Mutational analysis of a nanobody designed against NifZ

The target was this sequence from NifZ of Magnetospirillum gryphiswaldense: MVEAEASELYGPPAFEPGEKVHSIREIRNDGTYPGLAMGEFLIHRGDVGYVKSVGTYLNRFYVYAIDFVDRGMLVGMRTHEIESLEQPQ

The starting binder was this nanobody: QVQLQESGGGLVQAGGSLRLSCAVSGSTSSIIFLDWYRQAPGKQRELVASLNIGGGTNYADSVKGRFTITRDNAKNTVYLQMNSLKPEDTAVYYCHANTRLGGLRFLSKSYWGQGTQVTVSS

Co-folded model of the target and the binder:
């Protein structure tokens, strides 16, 4: 049994730049967003955003830069933290 | 801090063209994206066009082939050239910038212009 999770990079990114998405997670300030308290919820479930770029992390995971319009911030999101508002089921 | 000021909006006939301008000032070296968003009455603000610092562009499907985002670095101005305008393009258009933060999760802070109205008559 492999201890590490499978790499996402064997397949294409789930989301494309320009795609409309929403968060399915609540995300707290890890202390790196200036001017707001550590631990304060900054992104809420249902918040709408747009994919600005697609990157990778640890050569295993896609990380999507999502511009959350109503929150005023660009946030690095994992595949399972967002859902498309444009793709058919 | 970044300041954004849009201009060039107005009334135009369907099929016509319009060029929006956005004057960008302040701490411009930290900008990683420059964008145009739009908001029609009763709708959420939506991405129209995006320009990254490497010159790459992205467009909403509804405007591809009709709208072009460009930047004039000497003038610190970003433009949206809008051709073949349709009544559906009627909205307030907003200039937007993402500025770099140093974090791994929270990548940038947003700055918005005041908006400029575009009205496309049939």
């Amino acid at each position: 049994m492999v201890e590490a999770e499978a790499s996402e990079l064997y397949g294409p990114p789930a989301f494309e730049p320009g795609e409309k998405v929403h968060s399915i997670r609540e995300i707290r300030n890890d202390g790196t967003y200036p001017g707001l308290a550590m631990g304060e919820f900054l992104i809420h479930r249902g918040d709408v955003g747009y994919v600005k770029s697609v990157g990778t992390y640890l050569n295993r995971f896609y990380v999507y830069a999502i511009d959350f319009v109503d929150r005023g911030m660009l946030v690095g999101m994992r595949t399972h933290e967002i859902e498309s508002l444009e793709q058919p089921q | 801090q970044v300041q954004l000021q849009e201009s060039g909006g107005g009334l135009v006939q369907a099929g016509g063209s319009l060029r929006l301008s956005c004057a960008v000032s302040g701490s411009t070296s930290s900008i990683i994206f420059l964008d145009w968003y739009r908001q029609a009455p009763g709708k959420q603000r939506e991405l129209v066009a995006s320009l990254n610092i490497g010159g790459g562009t992205n467009y909403a499907d509804s405007v591809k082939g009709r709208f072009t985002i460009t930047r004039d670095n000497a003038k610190n101005t970003v433009y949206l050239q809008m051709n073949s305008l349709k009544p559906e393009d009627t909205a307030v258009y907003y200039c937007h910038a993402n500025t770099r933060l140093g974090g791994l999760r929270f990548l940038s802070k947003s700055y918005w212009g005041q908006g400029t109205q575009v009205t496309v008559s049939s």

The site centred on the target strand from Gly72 to Met77. The binder's CDR3 lay alongside it, forming backbone hydrogen bonds to Gly72, Leu74 and Gly76 and reaching the target loops around Ile27 and Tyr33. Binder CDR1 and framework residues covered the target's Tyr50, Lys52, Asp67 and Val69. Numbering is sequential along each chain and follows no antibody scheme.

Nothing was measured in the laboratory: structures and outcomes alike were computed. Each variant was compared with the parent sequence, the best design up to that point, and replaced it only if it improved on it.

With Arg105Leu in place, predicted binding was far weaker than for the parent. In CDR3, Arg105 had packed against the target's Ile27 and Val75, hydrogen-bonded to the Gly76 backbone and formed a salt bridge with Glu81. The variant could not be placed reliably on the target. Leucine offers nonpolar surface but no charge or side-chain hydrogen bonds, which probably mattered here.

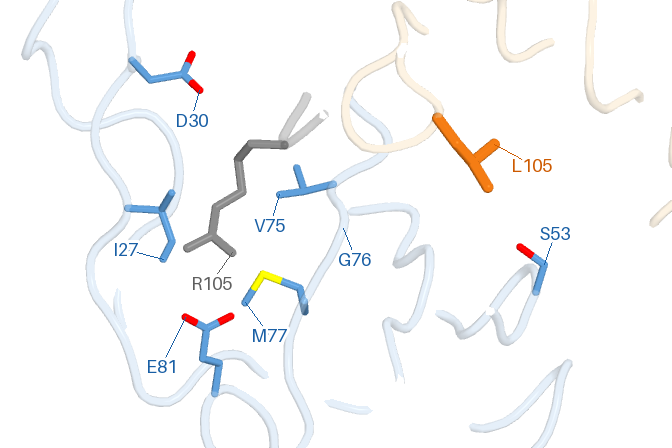
Arg105Leu, superposed on the parent's pose near target Ile27, Gly76 and Glu81, with the old side chain gray, the new one orange and target residues blue. Dashes in these pictures mark polar contacts in a single prediction; the text follows the consensus of the predictions, so the two can differ.

Following Leu101Gly, predicted binding was enhanced. This CDR3 leucine had rested on the target's Tyr33 and Pro34, whereas glycine made no lasting contact. Elsewhere, the binder's His96 and Ser110 replaced Asn98 as hydrogen-bond partners of target Asp67, Asn98 settled against Leu74, and Arg105 and Phe106 each lost some packing. A more flexible loop may have allowed this rearrangement, although the contacts did not clearly explain the gain. This variant became the parent.

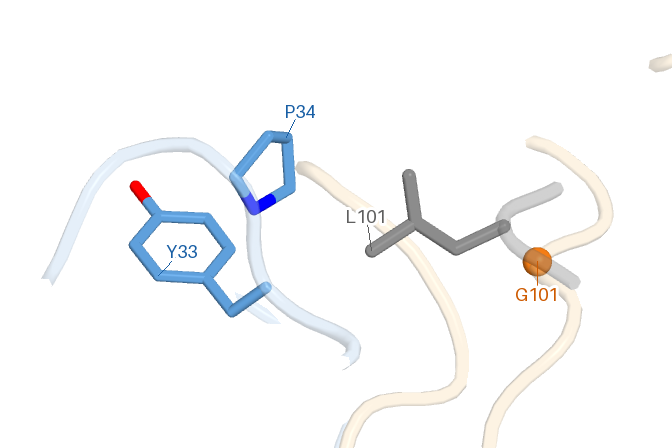
Leu101Gly beside target Tyr33 and Pro34.

In silico, the affinity of the Arg105Ser variant declined sharply, and no dependable complex emerged. Serine is polar but too short to replace arginine's packing on target Ile27 or to reach Glu81. Polarity alone was apparently no substitute for a long, positively charged side chain.

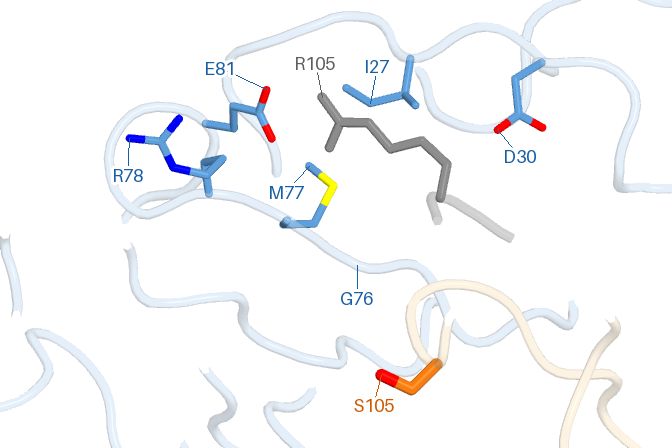
Arg105Ser, superposed on the parent's pose near target Ile27, Gly76 and Glu81.

The Gly103Leu variant was predicted to lose much of its affinity. Gly103, in CDR3, had only grazed the target's Thr32, and the variant's position was uncertain. So slight a contact explained little, but the loop may have needed a backbone shape or a tight clearance that suits glycine.

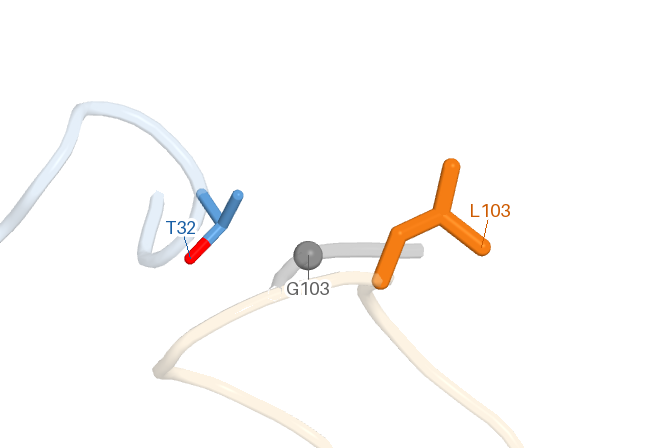
Gly103Leu beside target Thr32.

The Ser108Asn form was expected to grip the target far less tightly. Ser108 lay in the paired stretch of CDR3, bonded backbone to backbone with target Leu74 and packed against it. With asparagine, no convincing binding arrangement was found. A larger polar group may have crowded this nonpolar neighbour.

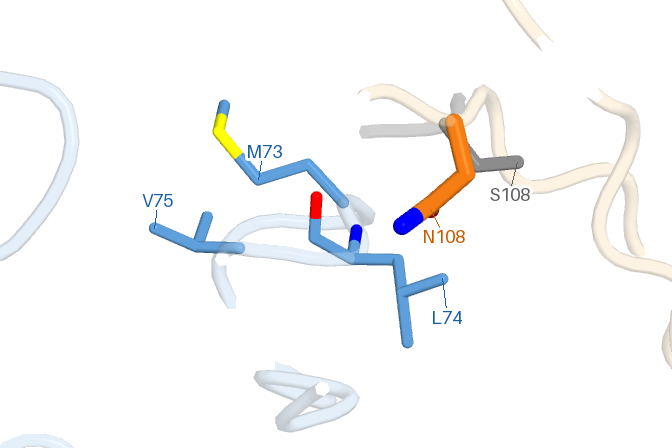
Ser108Asn, superposed on the parent's pose near target Met73, Leu74 and Val75.

As far as predicted binding went, Ser108Asp was strongly detrimental, again leaving the complex poorly defined. Aspartate resembles asparagine in size and adds a charge, which would be costly to shield from water against the target's Leu74.

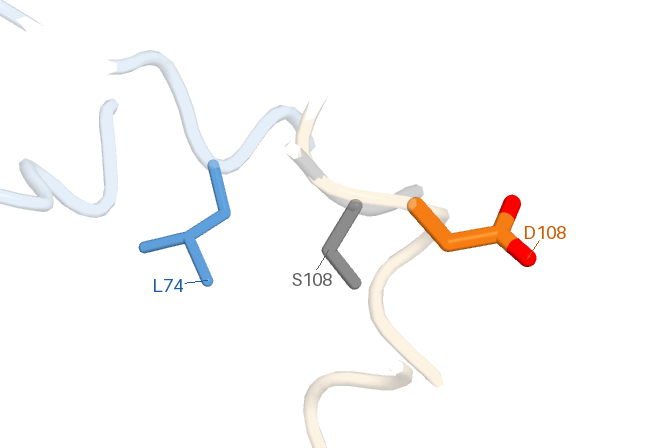
Ser108Asp beside target Leu74.

With Leu104Tyr in place, modelled binding was much weaker. This CDR3 leucine had made only glancing contact with the target's Asp30 and Gly76, so there was little direct interaction to lose. The variant had no reliable placement, perhaps because the loop could not accommodate a bulky ring here.

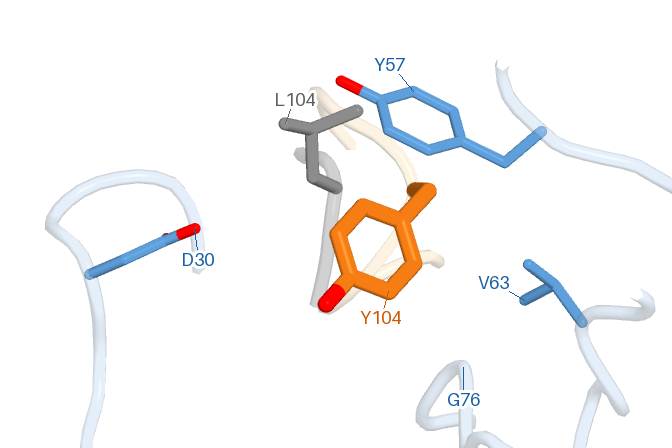
Leu104Tyr among target Asp30, Tyr57, Val63 and Gly76.

Following Ser108Ala, computed binding was enhanced. Alanine preserved both the backbone hydrogen bonding and the packing with target Leu74. Nearby, the binder's Asn98 regained its hydrogen bond to Asp67 and gave up its packing on Leu74. Together with the asparagine and aspartate variants, this suggested that position 108 preferred a small side chain and had no need of a hydroxyl. The mutation joined Leu101Gly in the parent.

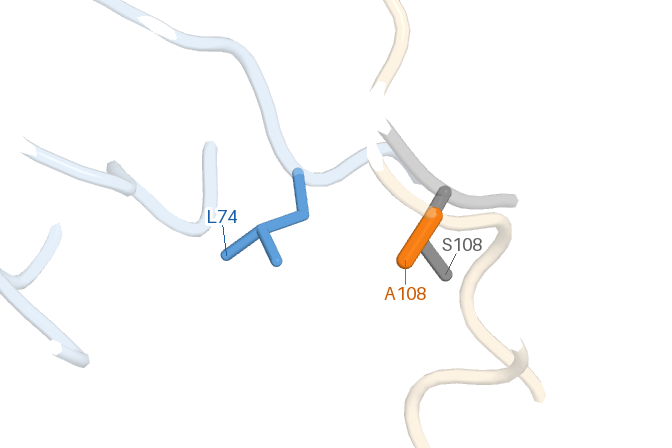
Ser108Ala beside target Leu74.

In silico, the affinity of the Lys109Arg variant was on par with that of the parent, which was retained. Both side chains at this CDR3 position merely brushed the target's Gly72. Exchanging one long cation for another would be expected to matter little at the margin of an interface.

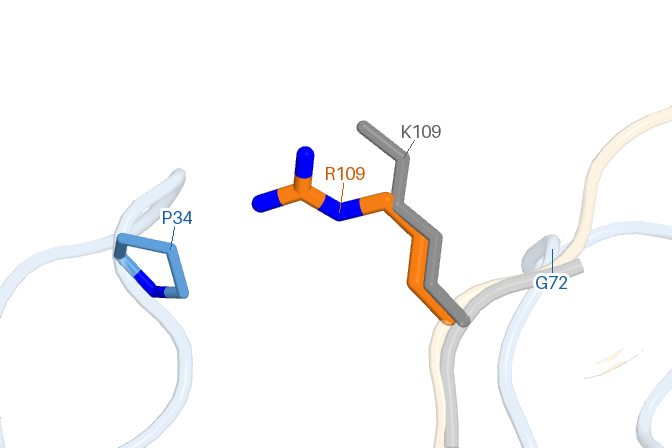
Lys109Arg near target Pro34 and Gly72.

The Lys109Pro variant suffered a large loss of predicted affinity. Proline lightly touched target Met73 as well as Gly72, and the binder gained packing from Asn98 to Leu74 and from Leu104 to Tyr57. These additions did not account for the loss. Proline restricts the backbone and lacks an amide hydrogen, so it may have strained the strand between Ala108 and Ser110, both of which paired with the target.

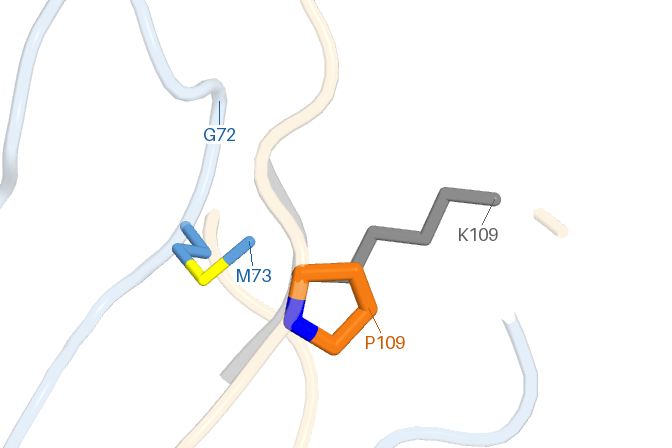
Lys109Pro beside target Gly72 and Met73.

The Phe33Met form was predicted to hold the target much less tightly. In CDR1, Phe33 had packed against the target's Lys52 and Leu74, and without it the binder's placement became doubtful. Methionine is also hydrophobic, but its flexible chain probably could not reproduce the broad, rigid face of the ring.

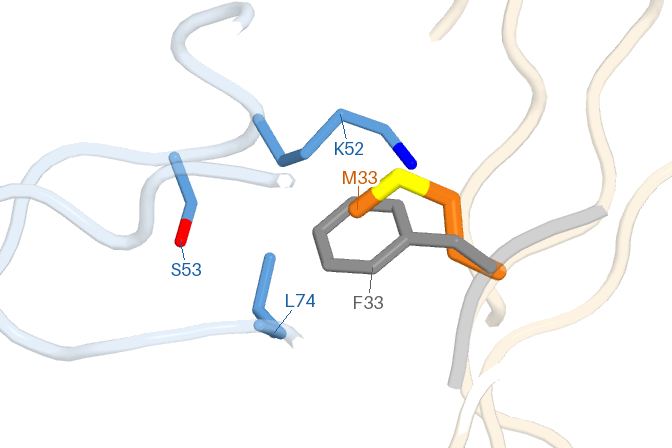
Phe33Met, superposed on the parent's pose near target Lys52, Ser53 and Leu74.

For modelled binding, Arg105Pro was severely detrimental and yielded no trustworthy complex. Like leucine and serine, proline could not supply the salt bridge to target Glu81. Its ring may also have disturbed the backbone pairing with Gly76.

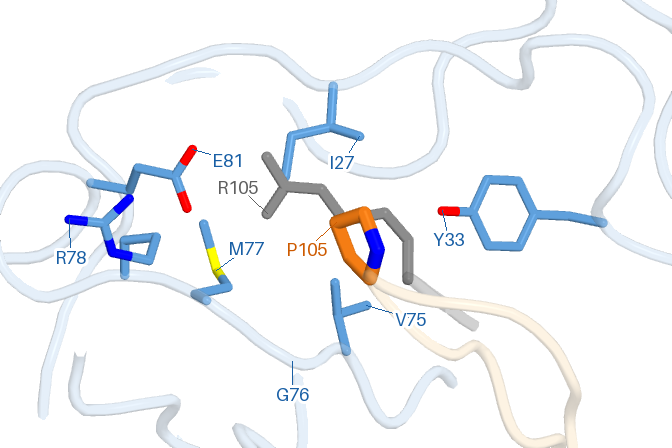
Arg105Pro near target Ile27, Gly76 and Glu81.

With Ser110Asp in place, predicted binding was far weaker. In the parent, this CDR3 serine paired with the backbone of target Gly72, packed on it and hydrogen-bonded to Asp67. The variant found no settled position. Repulsion was a likely cause, since the new carboxylate would lie near Asp67, which already had the binder's Asp35 close by.

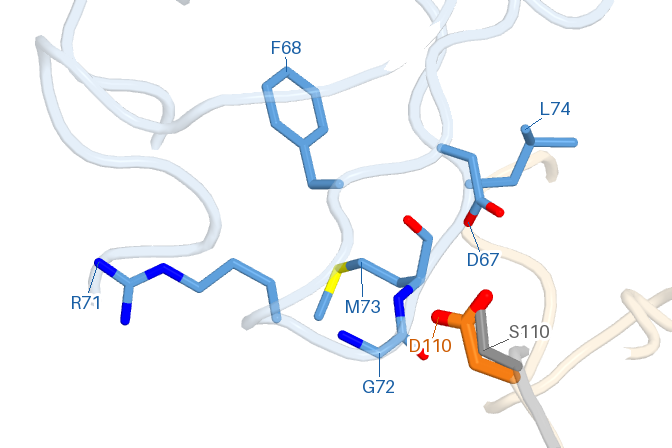
Ser110Asp, superposed on the parent's pose near target Asp67, Gly72 and Leu74.

Following Leu107Glu, computed binding was greatly reduced. Leu107, in the paired stretch of CDR3, had lain against the target's Ala65, Leu74, Val75 and Gly76 while bonding to the Leu74 backbone. The variant could not be positioned with confidence. Glutamate presumably fared poorly because this nonpolar patch offered nothing to compensate its charge.

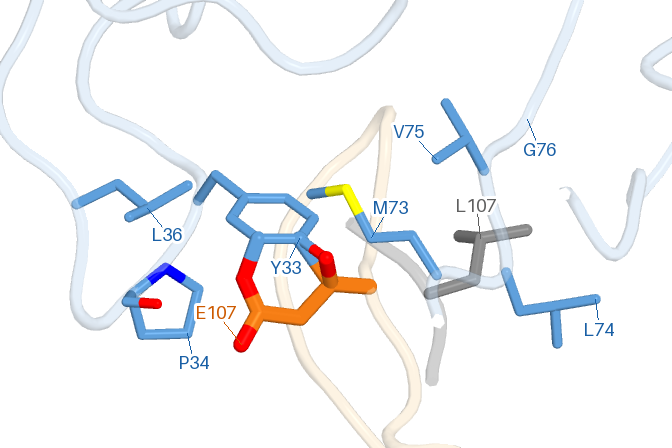
Leu107Glu near target Leu74, Val75 and Gly76.

In silico, the affinity of the Leu104Gly variant improved over the parent's. Leu104 had by now no persistent target contact, and glycine only skimmed target Asp30, but the backbone of neighbouring Gly103 gained a hydrogen bond to the target's Thr32. Given the tyrosine result, less bulk and more backbone freedom seemed to suit this part of the loop. The parent now carried Leu101Gly/Leu104Gly/Ser108Ala.

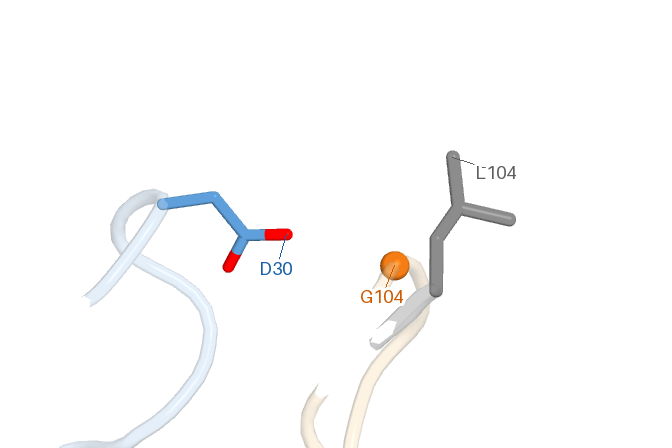
Leu104Gly beside target Asp30.

The Ile32Phe variant was predicted to lose considerable affinity. At this CDR1 position, isoleucine and phenylalanine alike made only marginal contact with target Leu74, and no other interactions changed. The contacts left the result unexplained.

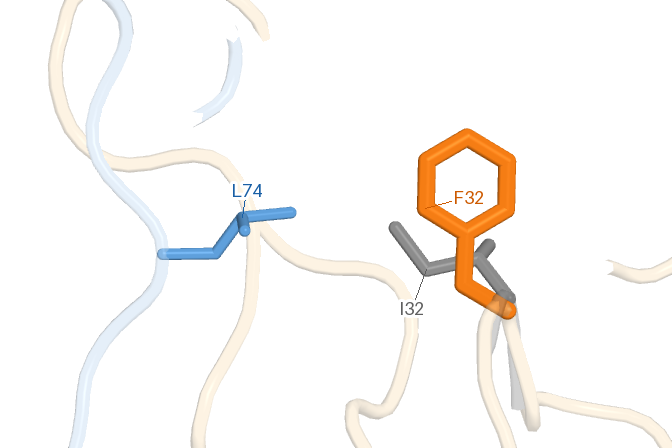
Ile32Phe near target Leu74.

The Gly101Leu form, a reversion to the starting residue, was expected to grip the target far more tightly. Leucine again packed on the target's Tyr33 and Pro34, where glycine had offered nothing steady, and the binder's Phe106 gained packing on Ile27, Asn29 and Leu42. The hydrogen bonds from Gly103 to Thr32 and from Ser110 to Asp67 were lost.

Removing this same leucine had helped earlier, so its value depended on the surrounding sequence. Gly104 may have supplied enough flexibility for the loop to profit from leucine's packing, but Ala108 had also arrived in the meantime, and no variant separated their roles. The reversion was carried into the parent.

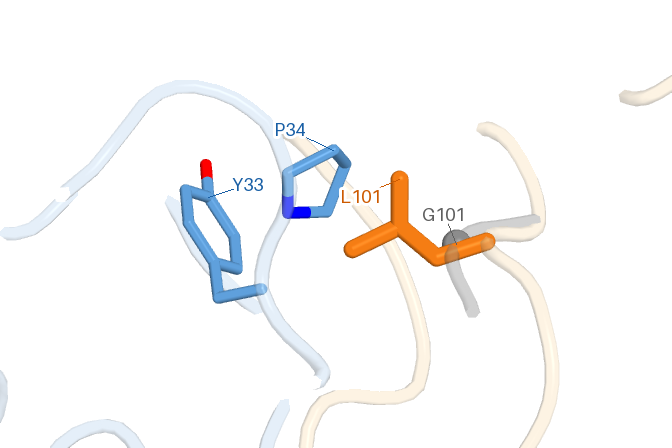
Gly101Leu beside target Tyr33 and Pro34.

As far as predicted binding went, Asn98Asp was highly detrimental. In CDR3, Asn98 had hydrogen-bonded to the target's Lys52 and Asp67 and packed on Leu74. The variant bound in a different orientation, with Asp98 forming a salt bridge to target Arg28. An amide can both donate and accept hydrogen bonds, whereas a carboxylate only accepts them, and repulsion from Asp67 probably disfavoured the original arrangement.

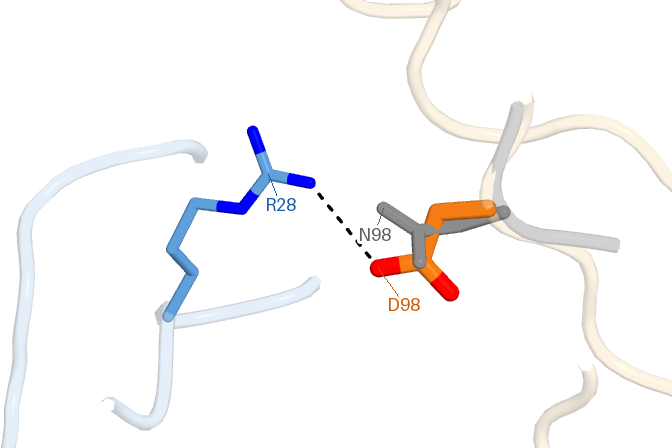
Asn98Asp near target Arg28, with the parent binder superposed on the new pose.

The best design overall was Leu104Gly/Ser108Ala, with Leu101 restored. It had a confidently modelled interface and was predicted to bind far better than the starting nanobody.

Its sequence was: QVQLQESGGGLVQAGGSLRLSCAVSGSTSSIIFLDWYRQAPGKQRELVASLNIGGGTNYADSVKGRFTITRDNAKNTVYLQMNSLKPEDTAVYYCHANTRLGGGRFLAKSYWGQGTQVTVSS

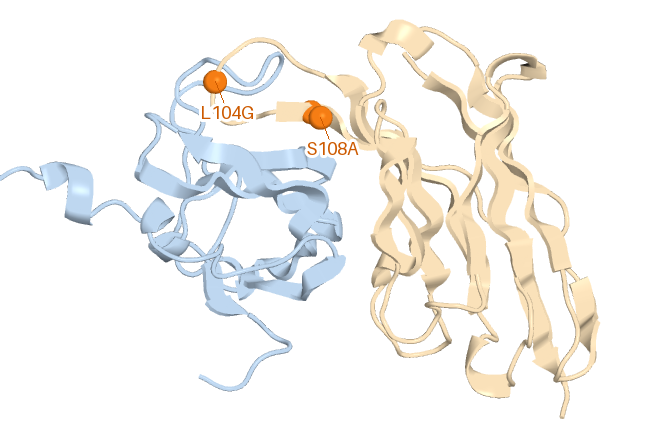
The whole final complex, with the target pale blue, the binder pale orange and the side chains that differ from the start as orange spheres.

For this target, the predictions favoured a CDR3 that paired with the Gly72 to Gly76 backbone through binder positions 105, 107, 108 and 110. Along that stretch they favoured arginine at 105 to reach the target's Glu81, hydrophobic leucine at 107, a small nonpolar residue at 108 and uncharged serine at 110. Position 109 accepted lysine or arginine. In the preceding loop, glycine was preferred at 103 and 104, and with Gly104 and Ala108 present, leucine at 101 was favoured against the target's Tyr33 and Pro34. Around the target's Lys52, Asp67 and Leu74, the binder did best with an aromatic ring at 33 and a neutral amide at 98. Phe106 and framework residues such as Tyr37 also made extensive contacts, but were never varied.

The predictions argued against new negative charge near the target's Asp67 or its nonpolar Leu74 patch, proline within the paired strand, and added bulk at binder positions 32, 103, 104 and 108.